The binder covers a patch of the cyanobacterial hydrogenase maturation factor HypA where the N-terminal helix lies beside a strand from near the C-terminus. Methionine, leucine and isoleucine side chains line this surface, with charged residues and loops around them. The binder is a nanobody, numbered sequentially along its chain and not by an antibody scheme.

Target sequence: MHETDMTKALIMTVRDWYDSQPEKLKIEKIHLMVGEFTCVEPVSLQFAFEVQTANTFLAGVELAIKNIPLIAYCHCCQKDYQPQIGQQYSCPTCRSPMEDIRSGRELKIDHIEYSLVS

Starting nanobody: QVQLVETGGGLVQAGGSLRLSCAASGNISSINPMGWFRQAPGKQRELVAAISRGGNTVYADSVKGRFTISRDNTKGSVYLQMNSLKPEDTAVYYCAAAGAGGIPGFFAYWGRGTQVTVSS

In silico complex, binder last:
């Protein structure tokens, strides 16, 4: 459900970028970074993308998703730790609350692979 | 760094209109979508509308024909004109924007939200 709406926004973003290019392109692959803390399900997003792009300029384009783990930093212990989504987010050593998220909130296009059509 | 501040929420009777505004600090007008999401109590946050730098738009089916999104790329502002409001539109509305970069971004920045309440 959320993945369907996010797919619509992704397609719009890619179309705007595509339309802004000075030359005609053939898009081959879209590399997306999705953080674990976003609670976006990669398989659901890929399915929604395939369905929504089937009859568009993105038909047959691969959506490659890199899942980025939730990593937090504990200032008390001066160490990174990996909380489990949906469970306790505090530092497992000292139980300090999660305050410093180092990764896991990504929701962005990393890069687009394309070729020029000349 | 980008901060987003929503204004224009409030209480309105069914059939009424509201215009939400979102002011951004930083350079978010250089690329990619700005948009509005909403979250009703006990429900998941959902996309309402988004608009690209080039003016392309997308709307949730439930708001098509009633809501209009627009943006001012020079100010980094995005607006949501909401007409023919229904009680089911009651929610906290969040402004969202993509960060700057060479490749189009996804929504990286979020406002704190503004309450919209539609009474019957």
């Amino acid at each position: 459900m959320h993945e369907t709406d996010m797919t619509k926004a992704l397609i719009m973003t890619v179309r705007d970028w595509y339309d802004s290019q000075p030359e005609k392109l053939k898009i081959e692959k879209i590399h997306l970074m999705v953080g674990e803390f976003t609670c976006v399900e990669p398989v659901s997003l890929q399915f929604a993308f395939e369905v929504q792009t089937a009859n568009t300029f993105l038909a047959g384009v691969e959506l490659a998703i890199k899942n980025i783990p939730l990593i937090a930093y504990c200032h008390c212990c001066q160490k990174d730790y990996q909380p489990q989504i949906g469970q306790q987010y505090s530092c497992p050593t000292c139980r300090s609350p999660m305050e410093d998220i180092r990764s896991g909130r990504e929701l962005k296009i990393d890069h687009i692979e394309y070729s020029l059509v000349s | 760094q980008v901060q987003l501040v929503e204004t224009g929420g409030g209480l309105v009777q069914a059939g009424g209109s509201l215009r939400l505004s979102c002011a951004a600090s930083g350079n978010i007008s250089s690329i990619n979508p700005m948009g509005w999401f909403r979250q009703a109590p006990g429900k998941q946050r959902e996309l309402v509308a988004a608009i690209s730098r080039g003016g392309n738009t997308v709307y949730a089916d439930s708001v098509k024909g009633r809501f209009t999104i627009s943006r001012d790329n020079t100010k980094g502002s995005v607006y949501l004109q909401m007409n023919s409001l229904k009680p089911e539109d009651t929610a906290v509305y969040y402004c969202a924007a993509a960060g700057a970069g060479g490749i189009p971004g996804f929504f990286a920045y979020w406002g704190r939200g503004t309450q919209v309440t539609v009474s019957s």

All structures and outcomes here come from computation, not experiment. Each variant is made from the working design, the best nanobody so far, and every substitution is in the binder.

Carrying Gly54 to Glu in CDR2, the modelled complex appears less stable than that of the starting design. Neither nanobody can be placed reliably on the target, so contacts cannot explain the difference.

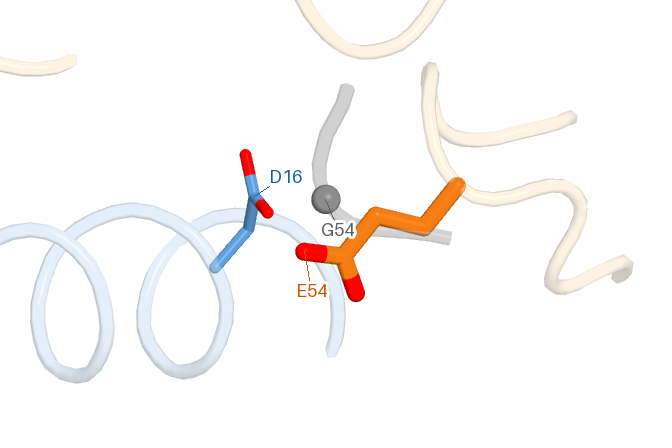
Gly54 to Glu is shown with target Asp16, with the old side chain gray, the new one orange and target residues blue. Throughout, dashed lines are the polar contacts of just the one model drawn; the text goes by what most predictions agree on, which may be fewer bonds.

The next variant combines Asn32 to His in CDR1 with Phe106 to Asp in CDR3, and it is predicted to be the weaker binder. CDR3 trades an aromatic ring for a charge, but without a dependable binding geometry neither substitution can be singled out.

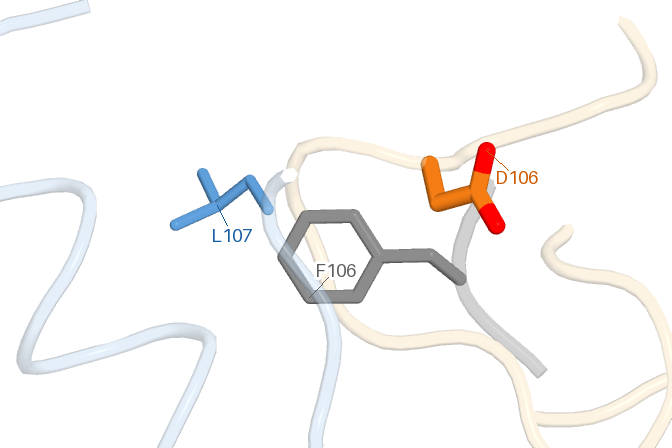
Phe106 to Asp is shown with target Leu107, the old binder laid onto the new pose.

With Asn32 to Glu applied alone, predicted binding is reduced. The side chain becomes longer and negatively charged, though what it faces is uncertain.

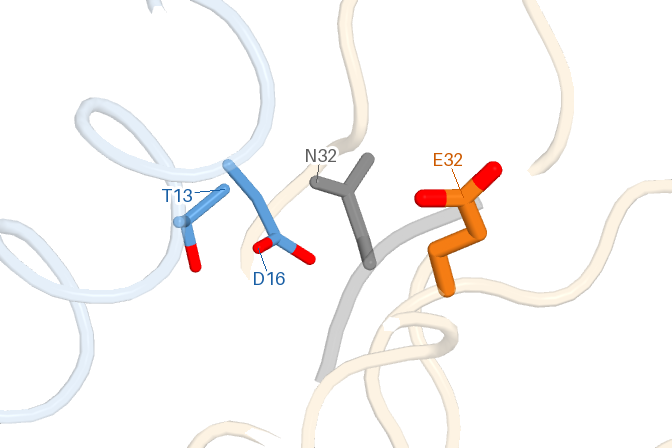
Asn32 to Glu is shown with target Thr13 and Asp16.

For Ile51 to Val with Val58 to Ile, both in CDR2, the prediction is reduced binding. These conservative changes leave the docking unresolved, and the starting sequence remains the working design.

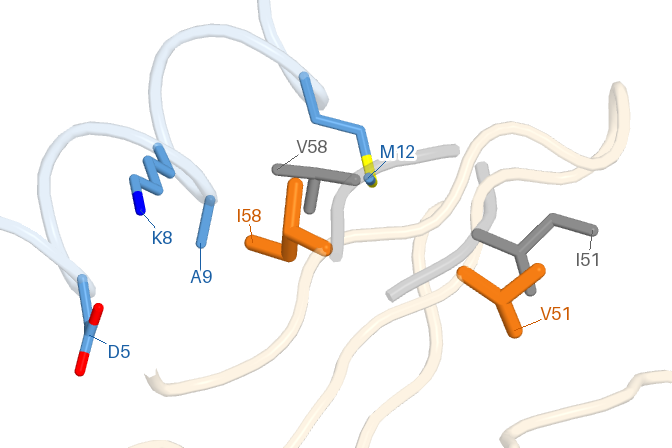
Ile51 to Val and Val58 to Ile are shown with target Asp5, Lys8, Ala9 and Met12.

The Phe106 to Trp variant is set against the working design, and its computed binding is far superior. A well-defined complex emerges. Trp106 lies against target Met6 and Leu10 on the helix, as well as Leu32, Leu45, Leu107 and Lys108, and it hydrogen-bonds to the Met6 backbone. An indole offers both a broad nonpolar face and an NH donor, which plausibly anchor CDR3 between helix and strand in this background. This variant becomes the working design.

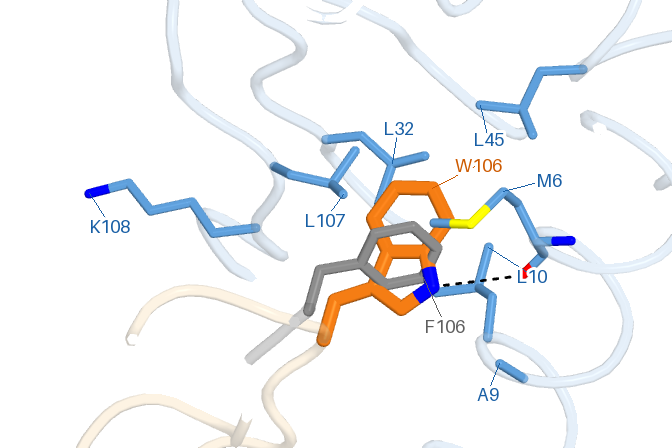
Phe106 to Trp is shown with target Met6, Ala9, Leu10, Leu32, Leu45, Leu107 and Lys108.

Carrying Ser52 to Leu in CDR2 and Pro104 to Tyr in CDR3, the modelled complex appears far less stable. In the working design, Ser52 touches target Met12 and hydrogen-bonds to target Asp16, while Pro104 rests on target Trp17, Ile109 and Ile112. A leucine side chain cannot make that bond, and tyrosine replaces a compact ring that restrains the loop. Either change could explain why the variant has no settled placement, and neither is kept.

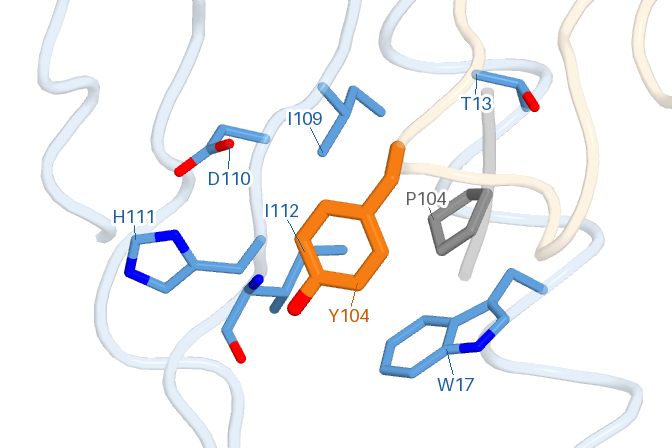
Pro104 to Tyr is laid onto the earlier pose, with target residues including Trp17, Ile109 and Ile112.

A variant with Ser29 to Phe in CDR1 and Ala100 to Ser in CDR3 is predicted to be the stronger binder. Neither position touches the target consistently, before or after. Elsewhere, binder Pro104 gains contact with target Thr13, and Trp106 with target Ala9. The benefit may therefore be indirect, through loop conformation. Both substitutions are carried forward.

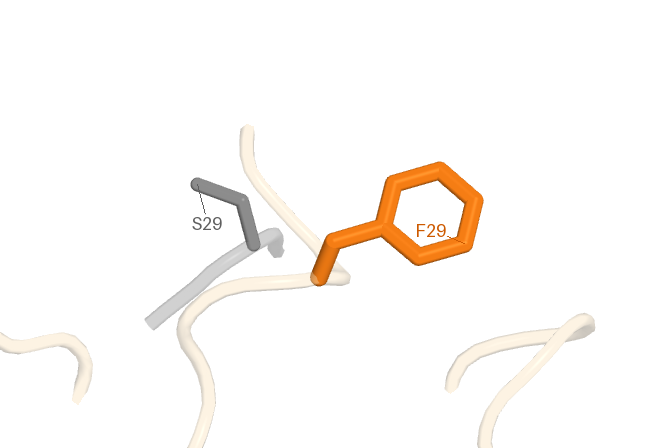
Ser29 to Phe is shown, with no target residue near enough to draw.

With Asn56 to Ala and Tyr59 to Ser in CDR2, plus Phe107 to Leu in CDR3, binding is expected to be reduced. Position 56 keeps only a trace of its packing against target Met12, and position 59 loses a faint contact with target Asp5. Binder Leu107 preserves the phenylalanine's contacts with target Met6, Ala9 and Leu107, including a backbone hydrogen bond to the last. Binder Met34 and Leu47 gain contacts, but Pro33, Phe37 and Gln44 lose their packing against target Thr13, Met6 and Cys39, respectively. The smaller side chains may loosen the overall fit, and they are not kept.

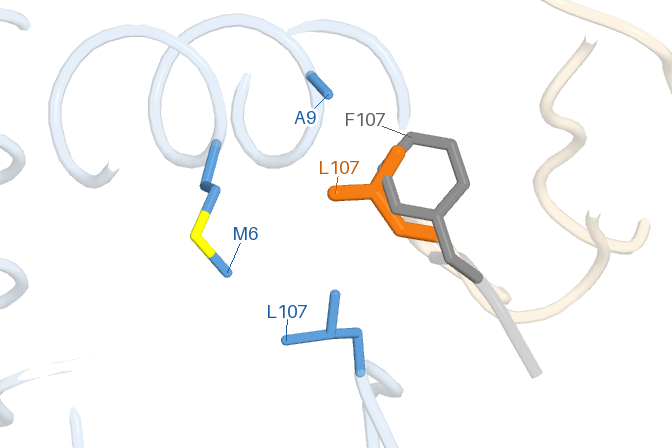
Phe107 to Leu is shown with target Met6, Ala9 and Leu107.

For Ala50 to Ile with Asn56 to Met in CDR2, the prediction is greatly reduced binding. Ile50 presses against target Ala9, which alanine only brushes, but Met56 makes less contact with target Met12 than asparagine does. The bond from binder Ser52 to target Asp16 disappears, as does the contact of Pro104 with target Thr13. Added bulk may push the binder off the helix, at a cost that separating binder Lys64 from the like-charged target Lys8 does not repay. The working design stands.

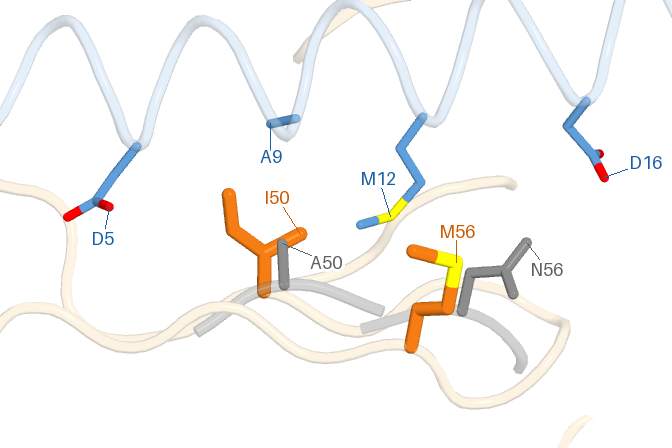
Ala50 to Ile and Asn56 to Met are shown with target Asp5, Ala9, Met12 and Asp16.

A CDR3 variant with Ile103 to Arg, Trp106 to Phe and Ala108 to Asp is set against the working design, and its computed binding is superior. Phe106 gives up the indole's hydrogen bond and its reach to target Leu32 and Leu45, but keeps the other packing and adds target Thr13 and Ile109. Arg103 only grazes target Trp17, and Asp108 only grazes target Lys108, although their opposite charges may help.

In the framework, binder Gln44 gains hydrogen bonds to the backbone of target Glu36 and Thr38 and contact with target Phe37. Meanwhile, binder Ser52 loses its bond to target Asp16, and Pro104 parts from target Thr13 and Val14. No single substitution can take the credit, so this does not show that phenylalanine outperforms tryptophan. All three enter the working design.

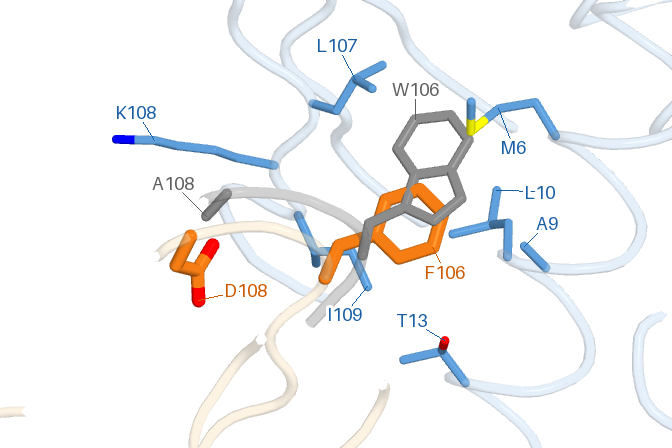
Trp106 to Phe and Ala108 to Asp are shown with target Met6, Ala9, Leu10, Thr13 and Leu107 through Ile109.

Carrying Pro33 to Asn in CDR1, Val58 to Phe and Phe106 to Tyr, the modelled complex appears less stable. The nanobody docks differently. Position 33 leaves target Thr13 to hydrogen-bond with Glu50, and position 58 moves from target Asp5 and Lys8 to a patch including Phe47 and Val51. Tyr106 lies on target Asn55 and Ala59, outside the groove between helix and strand. Its hydroxyl may be costly to bury there, though the other substitutions could also drive the move. None is kept.

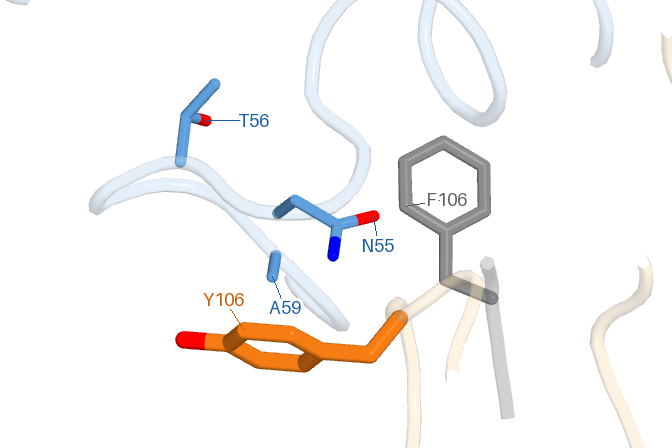
Phe106 to Tyr is shown with target Asn55, Thr56 and Ala59, the old binder laid onto the new pose.

The Phe107 to Tyr variant, built from the working design, is predicted to be a much weaker binder. The backbone hydrogen bond to target Leu107 survives, but packing against that residue is lost. Target Met12 also shifts from binder Asn56 to Pro33 and Val58. A single added hydroxyl is responsible, probably because it suits these nonpolar surroundings poorly. Phe107 stays.

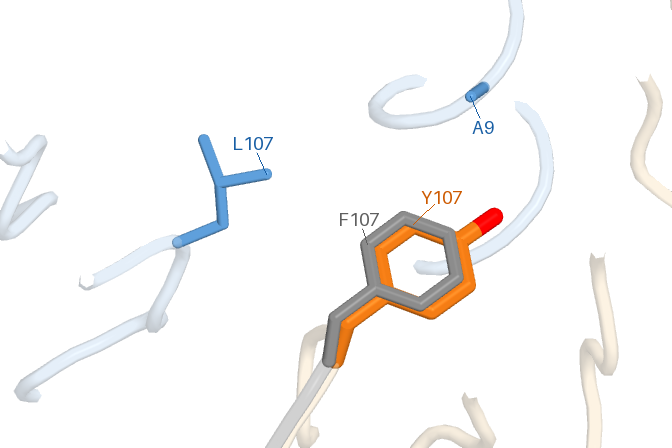
Phe107 to Tyr is shown with target Ala9 and Leu107.

With Gly54 to His in CDR2 and Gly102 to Trp in CDR3, predicted binding is sharply reduced. His54 loses the glycine's slight contact with target Asp16. Position 102, formerly just touching target Trp17, now lies against target Ala9 and Leu10 and hydrogen-bonds to the Ala9 backbone. However, binder Gln44 loses its contacts with target Glu36 and Phe37, and binder Arg45 parts from target Arg105. The local gain seems to come at the expense of the framework's fit, and both glycines stay.

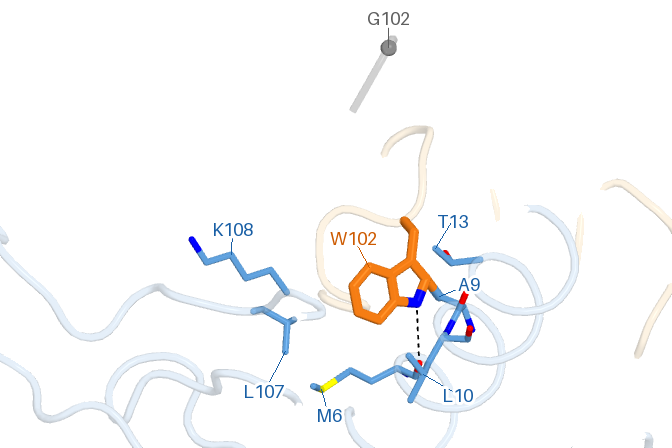
Gly102 to Trp is shown with target residues including Ala9 and Leu10, the old binder laid onto the new pose.

For Gly105 to Tyr with Phe106 to Met, the prediction is much weaker binding. Gly105 lightly touches target Thr13 and Ile109, where a large ring may not fit, and flexible methionine may fill the groove less well than phenylalanine. The variant has no reliable docking to distinguish these explanations and is dropped.

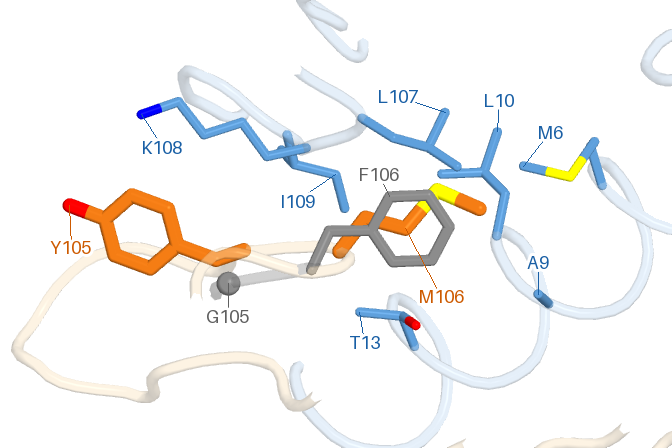
Gly105 to Tyr and Phe106 to Met are shown with target residues including Met6, Leu10, Thr13 and Ile109.

The Phe106 to Asp variant is compared with the working design, and its computed binding is far inferior. The ring that bridges the target's helix and strand is gone, and the nanobody can no longer be placed with confidence. A short carboxylate would probably leave the groove unfilled and lose its hydration without compensation. Phe106 stays.

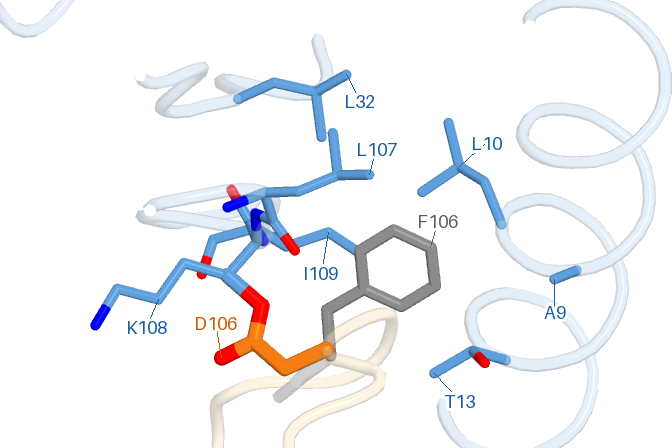
Phe106 to Asp is shown with target residues including Leu10, Leu32, Leu107 and Ile109.

Carrying Ile51 to Phe, Phe107 to Tyr and Asp108 to Phe, the modelled complex appears far less stable. Ile51 and Asp108 only skim target Met12 and Lys108, respectively, and the variant's own contacts are unresolved. Tyr107 is damaging alone, so the effect of the two new phenylalanines remains unknown. The working design is unchanged.

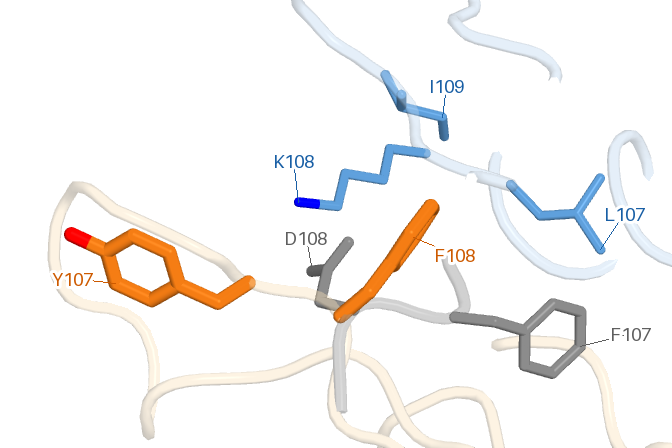
Phe107 to Tyr and Asp108 to Phe are laid onto the earlier pose, with target Leu107, Lys108 and Ile109.

A variant with Pro33 to Arg and Pro104 to Gly is predicted to be a much weaker binder. Pro33 rests on target Thr13, and Pro104 on target Trp17, Ile109 and Ile112. Replacing them removes compact packing surfaces and backbone restraint together, which may explain why no clear binding geometry remains. Both prolines stay.

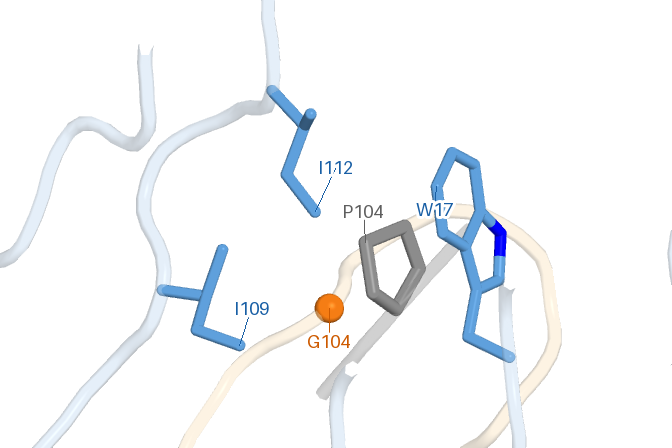
Pro104 to Gly is laid onto the earlier pose, with target Trp17, Ile109 and Ile112.

The best design overall carries Ser29 to Phe, Ala100 to Ser, Ile103 to Arg and Ala108 to Asp, with position 106 back at phenylalanine. Its interface is confidently modelled, and it is predicted to bind far better than the start. The changed residues make little direct contact, so their contribution may be largely indirect.

Final nanobody: QVQLVETGGGLVQAGGSLRLSCAASGNIFSINPMGWFRQAPGKQRELVAAISRGGNTVYADSVKGRFTISRDNTKGSVYLQMNSLKPEDTAVYYCAAAGSGGRPGFFDYWGRGTQVTVSS

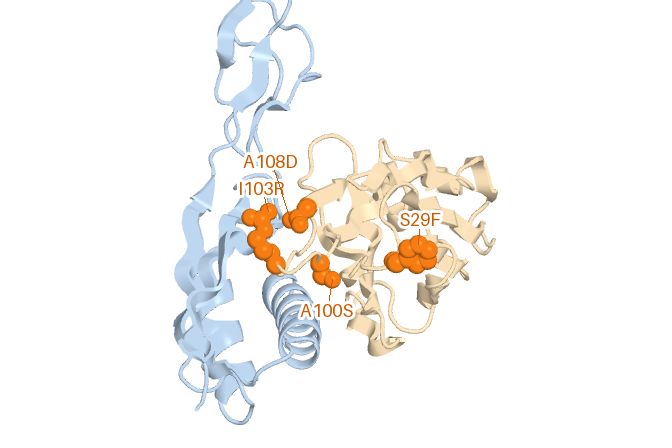
The final complex is shown with the target pale blue, the binder pale orange and side chains that differ from the start as orange spheres.

Against this surface, the predictions favor a hydrophobic aromatic residue, phenylalanine or tryptophan, at binder position 106, between the target's helix and strand. Beside it, they favor Phe107, which packs against target Leu107 and pairs with its backbone, and Pro104 against target Trp17, Ile109 and Ile112. Along the helix, modest side chains support this core: binder Asn32 bonds to target Asp16, Pro33 meets target Thr13, and Ser52 and Asn56 meet target Met12. The framework adds nonpolar contact through binder Phe37, Leu47 and Trp110, and hydrogen bonds through Gln44.

The predictions argue most clearly against aspartate at 106 and tyrosine at 107, each tested alone. Less certainly, because the substitutions come in combination, they disfavor removing the prolines at 33 and 104 or adding bulk at positions 50, 52, 102 and 105.